Q: What surface of the target does this binder cover? The target is the transcription antitermination protein NusB from Gammaproteobacteria, and the binder is a 74-residue minibinder.

Target sequence: MGKKSEKFERFSGKGRTGTRQLLLQVLYQHQMNKDDLETLLKQSLKIKEFSRIDQDYYQILLKEVLENRDQIDEMTLKYLDRPIEQVDPIEKAIIWIAASEILFHRDVPVPVVINEAVELAKVFGAEGSYQFVNAVLDALKTDHS

Starting binder: SIIKELKRVLKRVFEKVGAGNVVEKIMSLSTLKEKVELTEEKFEEVEENNDIPDKDIIQVRLILQKARNELKNQ

Folding the sequences together gives this model.
């Protein structure tokens, strides 16, 4: 049993929640500008909130999302209630973050991942975004738990 | 609409620090471009003079990015 698998506080504490919030901002930017990992990381160092997040987790997760976003889109396609082109960029970024955690960070409890994603959607998404995000991620969890 | 979303976000964030009058000034401008530019200026001042929660800062940054993307498509 690893140190991380024994501590829920690390996975859902303010450092990790803030990490996901900043990743959402940067992944929205990425969808608009197509900036690569190196560019996004250099810009992240200049954001004042970067000093208050889990920086190692941020860098790992950003890299994984950018490397796997096409795969994640393909894997979640069948759970969408609409064409992928109609998925809000905020919703897509949230799904990228959470799906990467579910698929590639098996030491993070899936209920924590989904709850954090739903909270992101409530704060940053549109009306109804959190229900959509929850449905997609719950289906993904069921098929990959 | 993007203008309604901008107003909602700015009211939520600025009113917490007693800057609701700034929101009304921003919303009185006639164009989205003018609203965005004044928002950027005034939020910098609010951020310098107040302790704004990180999620609120990010929310303002996101709505401004959305608004600038709307302007780009016009």
């Amino acid at each position: 049993m690893g140190k991380k698998s024994e501590k829920f506080e690390r996975f859902s504490g303010k450092g990790r929640t803030g990490t996901r919030q900043l990743l959402l901002q940067v992944l929205y930017q990425h969808q608009m500008n197509k900036d690569d990992l190196e560019t996004l990381l250099k810009q992240s160092l200049k954001i004042k909130e970067f000093s208050r997040i889990d920086q190692d987790y941020y860098q790992i997760l950003l890299k994984e999302v950018l490397e796997n976003r096409d795969q994640i889109d393909e894997m979640t396609l069948k759970y969408l209630d609409r064409p992928i082109e109609q998925v809000d960029p905020i919703e897509k970024a949230i799904i990228w973050i959470a799906a990467s955690e579910i698929l590639f960070h098996r030491d993070v409890p899936v209920p924590v991942v989904i709850n954090e994603a739903v909270e992101l959607a409530k704060v940053f998404g549109a009306e109804g975004s959190y229900q959509f995000v929850n449905a997609v991620l719950d289906a993904l969890k069921t098929d990959h738990s | 609409s993007i203008i309604k979303e901008l107003k909602r976000v700015l009211k939520r964030v600025f009113e917490k620090v007693g800057a609701g009058n700034v929101v009304e000034k921003i919303m009185s401008l006639s164009t989205l471009k003018e609203k965005v530019e004044l928002t950027e200026e005034k939020f910098e001042e609010v951020e310098e003079n107040n302790d704004i929660p990180d999620k609120d800062i990010i929310q303002v940054r996101l709505i401004l990015q959305k608004a600038r993307n709307e302007l780009k498509n016009q």

A: The binder's fourth helix lies across a mostly helical surface, where the target's L22, Y28, I90 and F124 offer nonpolar contact beside the polar Q21 and Q25. At one edge, a target loop carries the charged K48, E49 and R52. All structures and outcomes here are computed, and none has been measured.

Q: With the starting design as the baseline, what does D54S+R61L+L62N+N69A do?

A: It gives a large predicted loss. The changes remove salt bridges to target R52 and E49 and hydrogen bonds to Q25 and Y28, and put a polar group where leucine meets target I90 and F124. No reliable bound arrangement emerges, and no single change can be blamed.

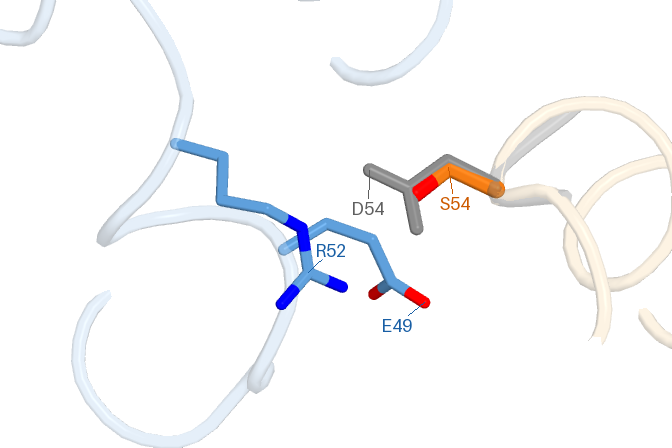
D54S is laid onto the baseline pose near target E49 and R52, with the old side chain gray, the new one orange and target residues blue. Only one of the repeated predictions is pictured each time, with dashes for its possible hydrogen bonds; a bond that most other predictions lack is treated as absent in the text.

Q: What about L10G+D54E+L62Q+Q65K?

A: Again a large predicted loss, with the binder's placement uncertain. Binder L62 gives way to a polar residue, and Q65, which rests on target Y28, becomes charged. Binder L10 has no steady target contact, but glycine there could weaken the first helix.

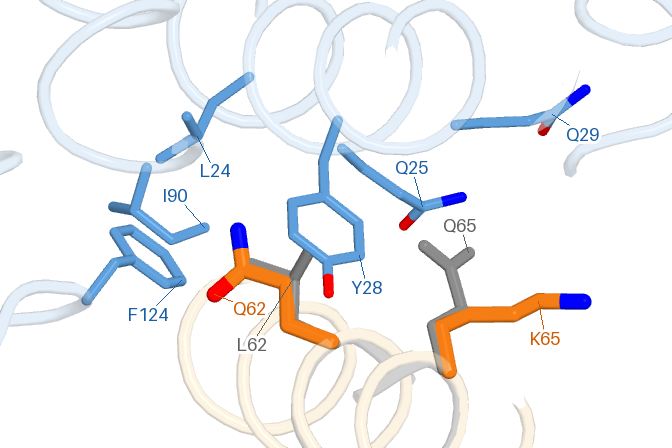
L62Q+Q65K is overlaid on the baseline pose near target Q25, Y28, I90 and F124.

Q: How does K55P+R61P+Q65H+K66P fare?

A: The predicted loss is large. Binder R61's bonds to target Q25 and E49 are removed, and two residues touching Y28 are replaced. Proline lacks the backbone hydrogen a helix relies on, so three of them probably disrupt the binding helix, though there is no dependable complex to inspect.

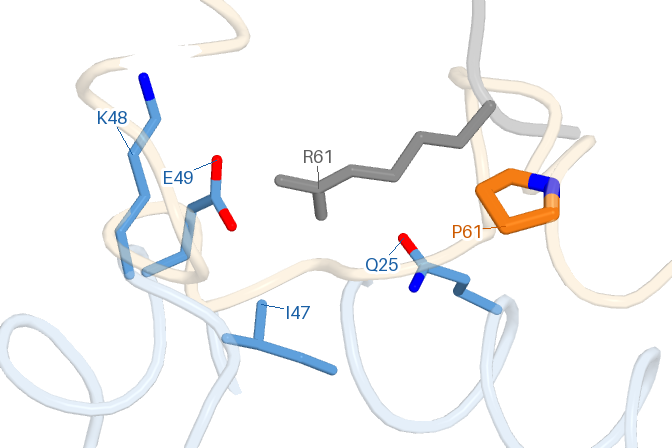
R61P is overlaid on the baseline pose near target Q25, I47, K48 and E49.

Q: And D51E+L62I?

A: This is a predicted gain and becomes the baseline. Isoleucine keeps leucine's contacts with target Q25, I90 and F124, though not Y28, and binder Q59 now rests against target V123. Position 51 makes no steady contact before or after. A better nonpolar fit is plausible, but either change could be responsible.

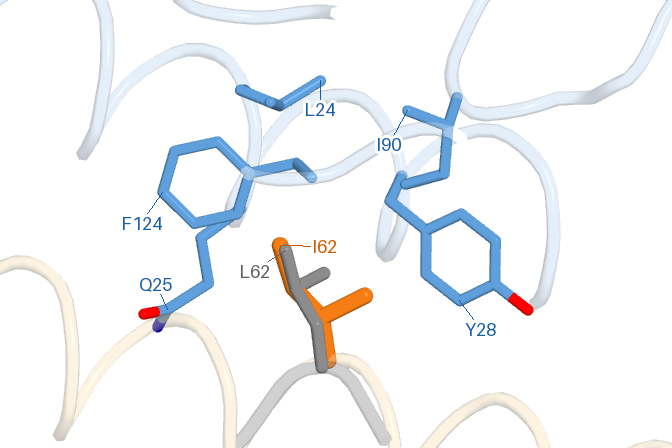
L62I is shown with target L24, Q25, Y28, I90 and F124.

Q: What follows from E47L+K55E+I62F+K66M?

A: A large predicted loss, with no trustworthy placement. Binder E47's salt bridge to target K48 is removed, and phenylalanine may be too bulky for the space between target Q25, I90 and F124. The other two changes could also contribute.

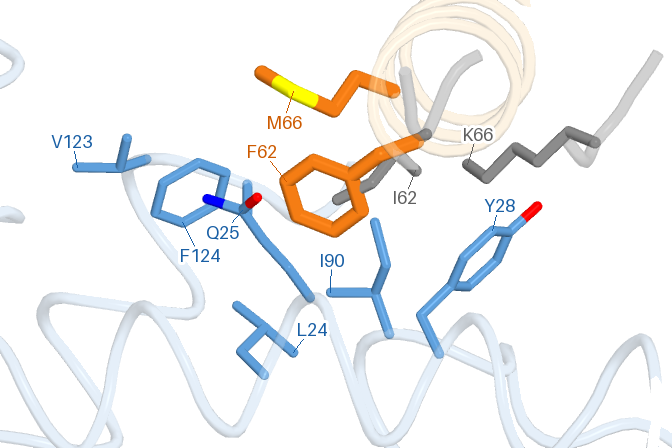
I62F+K66M is shown with target Q25, Y28, I90 and F124.

Q: What does K55V do alone?

A: It brings a predicted gain and is carried forward. The lysine only grazes target Q21 and F124, whereas valine settles against both. The benefit could come from that packing or from shedding a long, positively charged side chain.

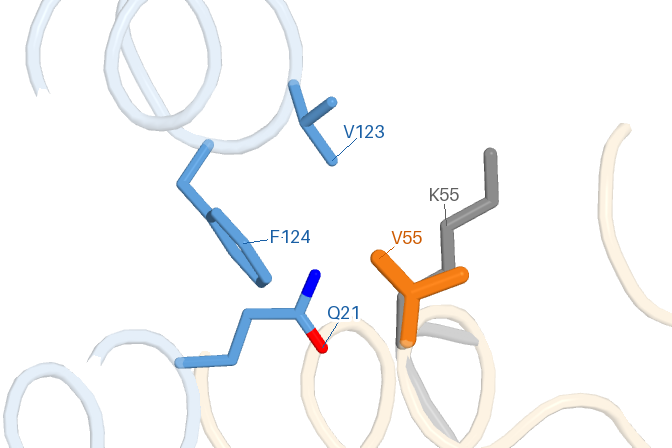
K55V is shown with target Q21, V123 and F124.

Q: How about D54I+I58V+Q65I+K72R?

A: Another predicted gain, so all four join the baseline. Binder D54 pairs with target R52 but sits near the like-charged E49. Isoleucine touches both and reaches G13, G18 and L22. Binder V58 adds target Q25, I65 adds Q29, and backbone hydrogen bonds form to target R52 and Q21. Binder positions 69 and 72 draw away from target M32, and K66 from I90. Broader packing may explain the net result.

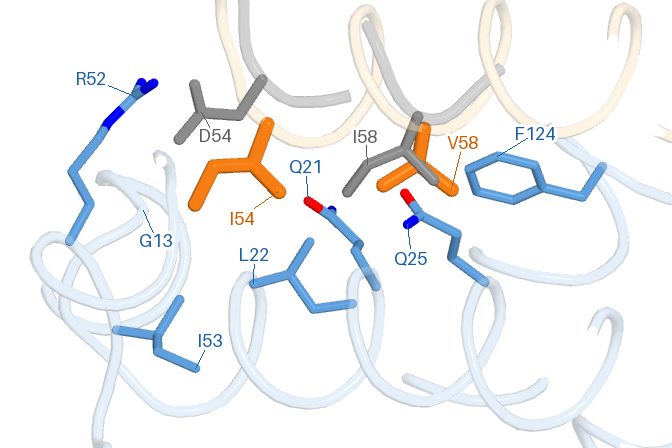
D54I+I58V is shown with target G13, Q21, L22, Q25, R52 and F124.

Q: What happens with E51T+I62E?

A: A large loss is predicted, and the binder has no convincing position. In the baseline, binder E51 now forms a salt bridge with target R52, and I62 nestles among target L24, Q25, Y28, I90 and F124. Threonine cannot keep the bridge, and burying glutamate in such nonpolar surroundings is probably costly.

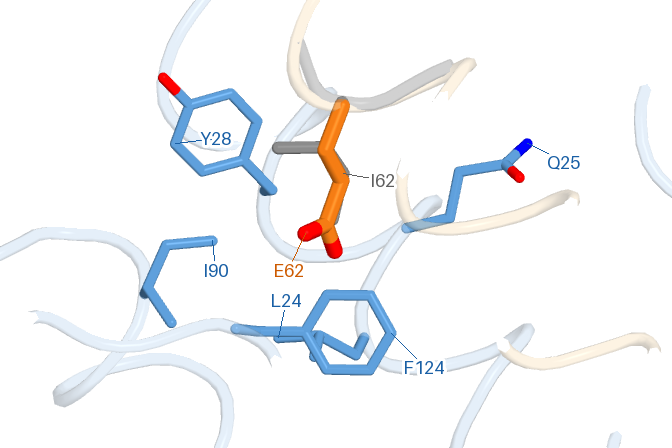
I62E is overlaid on the baseline pose near target L24, Q25, Y28, I90 and F124.

Q: And with I57A+Q59L?

A: The pair yields a predicted gain and is kept. Alanine still touches target E49. Leucine stays against target V123 and F124 but gives up glutamine's hydrogen bond to the V123 backbone. Binder E47 gains packing with target K48, while I62 loses L24. These contacts do not clearly explain the gain.

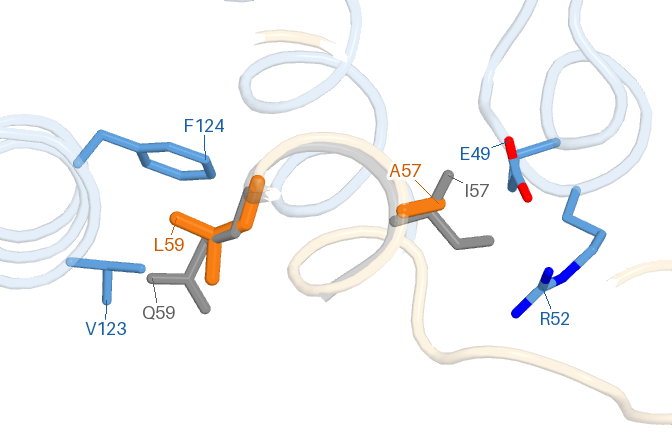
I57A+Q59L is shown with target E49, R52, V123 and F124.

Q: What is the effect of R61F?

A: This single change causes a large predicted loss. Arginine hydrogen-bonds to target Q25 and forms a salt bridge with E49. Phenylalanine lies against Q25 and Q29 but makes neither bond, and binder I62 and I65 lose touch with target Q25 and M32, respectively. The site appears to favor arginine's polar interactions over a ring's packing.

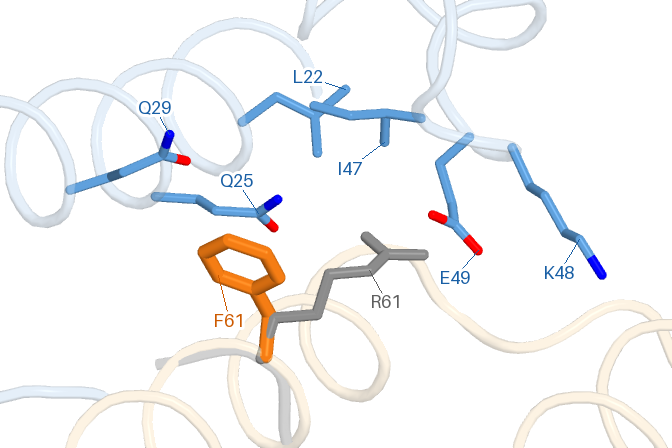
R61F is shown with target Q25, Q29 and E49.

Q: Where does I54D+V55E lead?

A: To essentially no predicted difference, so the baseline stays. Aspartate restores its salt bridge to target R52, while binder E51 and I52 lose their bonds to that residue. Glutamate at 55 trades target Q21 and F124 for V123, and binder R72 gains a hydrogen bond to target N33. These exchanges may cancel.

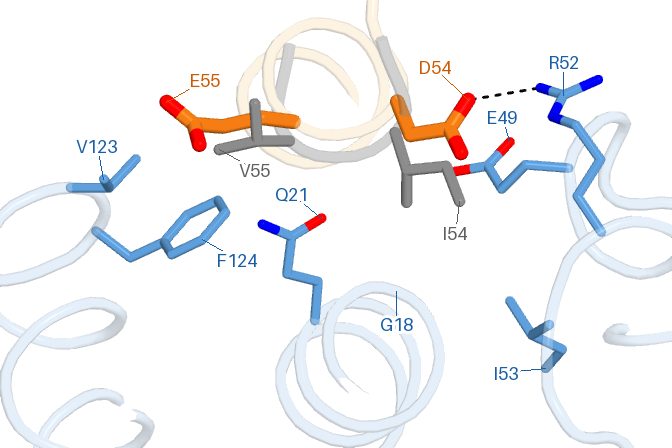
I54D+V55E is shown with target Q21, E49, R52, V123 and F124.

Q: What about I54Y+K66W?

A: The result is a large predicted loss. Tyrosine reaches target S12 and G13 and hydrogen-bonds to the G18 backbone, but abandons L22 and R52. Binder I52 also loses its backbone bond to target R52. Tryptophan touches target Y28, as lysine does. The tyrosine's bulk may displace the neighboring binder loop, though tryptophan could share the blame.

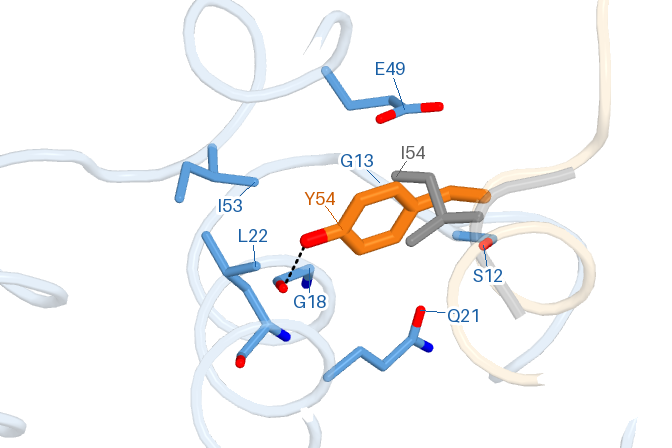
I54Y is shown with target S12, G13, G18, Q21, L22 and E49.

Q: How does K7R+I54T+V55A+L71I compare?

A: It is predicted to be about level and is not kept. Threonine retains target L22 and E49 and hydrogen-bonds to R52. Alanine loses valine's packing but keeps the backbone bond to target Q21, suggesting that this packing is dispensable. Binder positions 7 and 71 make no steady target contact.

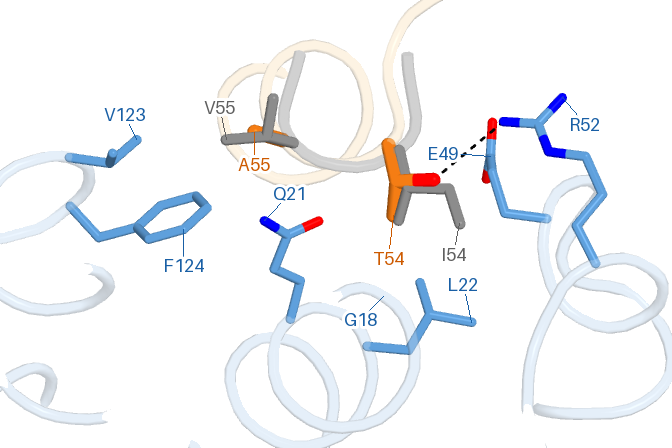
I54T+V55A is shown with target Q21, L22, E49, R52 and F124.

Q: What comes of E47P+P53R+I54V+R61M?

A: A large predicted loss, without a credible bound arrangement. Methionine cannot reproduce arginine's bonds to target Q25 and E49. Proline may also distort the binder's third helix where it meets target K48, and the new arginine could be repelled by target R52.

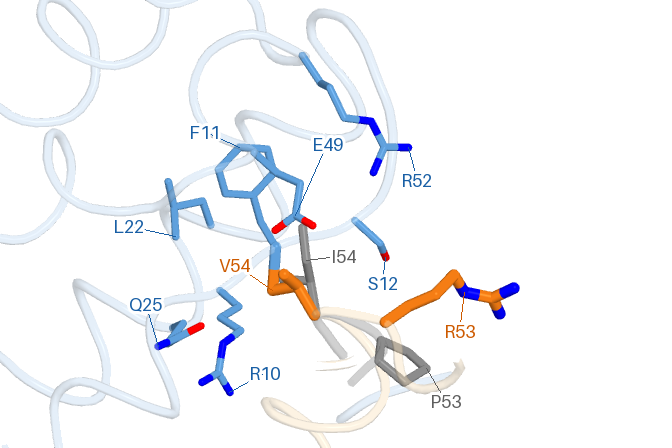
P53R+I54V is shown with target R10, F11, S12, L22, E49 and R52.

Q: And S30K?

A: The prediction hardly moves, and the baseline stands. This binder loop position has no steady target contact with either side chain.

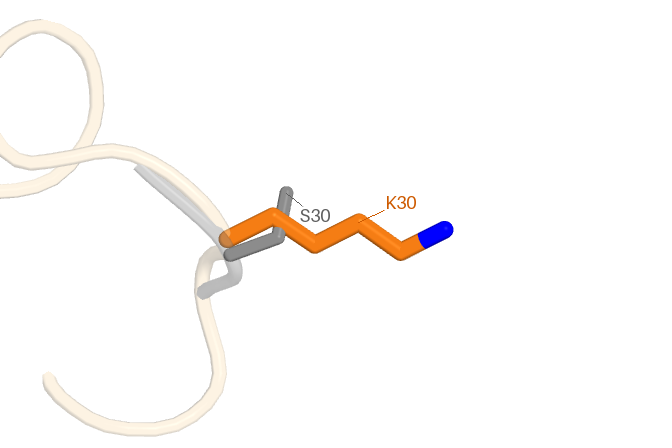
S30K is shown with no target residue close enough to be drawn.

Q: What does I52L+V55A+N69Y+E70Y do?

A: It produces a predicted gain and becomes the baseline. Binder Y69 lies against target M32, which asparagine only brushes, and binder R72 gains hydrogen bonds to target N33 and the M32 backbone. Binder L52 and A55 keep their backbone bonds to target R52 and Q21, although position 55 loses its packing and L59 leaves target V123. Binder Y70 makes no steady contact. The closer fit around M32 is a plausible cause, but the trial does not isolate it.

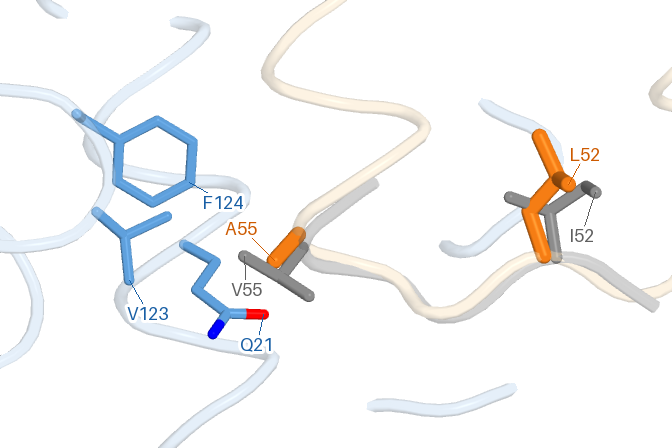
I52L+V55A is shown with target Q21, V123 and F124.

Q: How does E48G+I54M+R61Q+R72K turn out?

A: As a predicted loss. Glutamine still touches target Q25 but lacks arginine's hydrogen bond and salt bridge, and lysine drops the bonds to target M32 and N33. Methionine picks up target I53 while leaving Q21 and L22. Binder position 48 only skims target K48 either way. The missing polar bonds probably contribute.

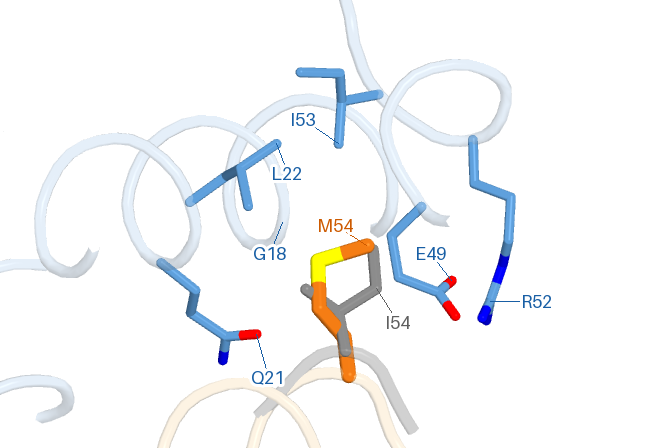
I54M is shown with target G18, Q21, L22, E49, R52 and I53.

Q: What about E48P+R61M?

A: A loss is predicted here too. Methionine rests against target Q25 and I47, and binder A57 and I65 gain contacts, but arginine's bonds to target Q25 and E49 are gone. Packing again seems a poor substitute, although proline in the third helix may also hurt.

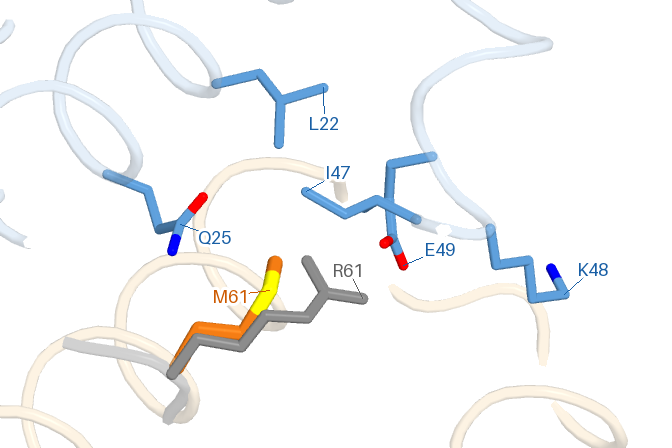
R61M is shown with target L22, Q25, I47, K48 and E49.

Q: Which design is best overall?

A: The current baseline, which has a confidently modelled interface and a large predicted gain over the start. It carries D51E+I52L+D54I+K55A+I57A+I58V+Q59L+L62I+Q65I+N69Y+E70Y+K72R.

Final binder: SIIKELKRVLKRVFEKVGAGNVVEKIMSLSTLKEKVELTEEKFEEVEENNELPIADAVLVRIILIKARYYLRNQ

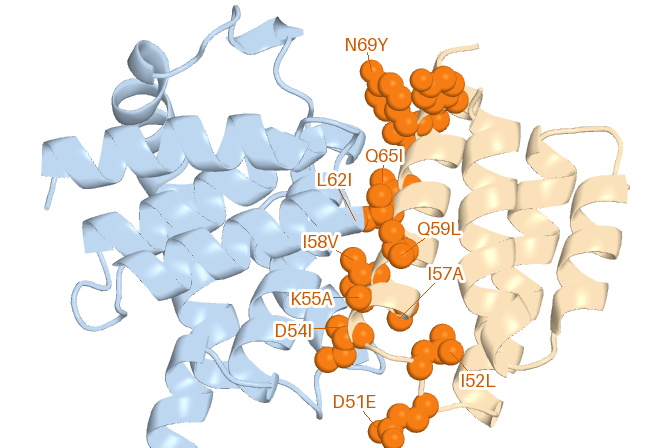
The final complex shows the target in pale blue and the binder in pale orange, with side chains that differ from the start as orange spheres.

Q: So what does this target want from a binder?

A: The predictions favor an unbroken helix with arginine at 61, bonded to target Q25 and E49, beside a medium-sized aliphatic residue at 62, set against I90 and F124. Every trial replacing R61 is a predicted loss, including one with no other change. Polar, charged or aromatic residues at 62 also accompany losses, though always alongside other changes.

Around this center, the favored design has nonpolar side chains at 58 and 59 against target F124, and at 65 against Y28. Valine is preferred to lysine at 55, and alanine is accommodated. Isoleucine fits at 54, though aspartate and threonine appear in variants that score similarly. At one end, binder E51 and the L52 backbone hold target R52. At the other, binder Y69 and R72 engage target M32 and N33.

The predictions argue most directly against trading R61's polar bonds for packing. On less direct evidence, they also discourage prolines in the contacting helices and bulky aromatic rings placed together at 54 and 66.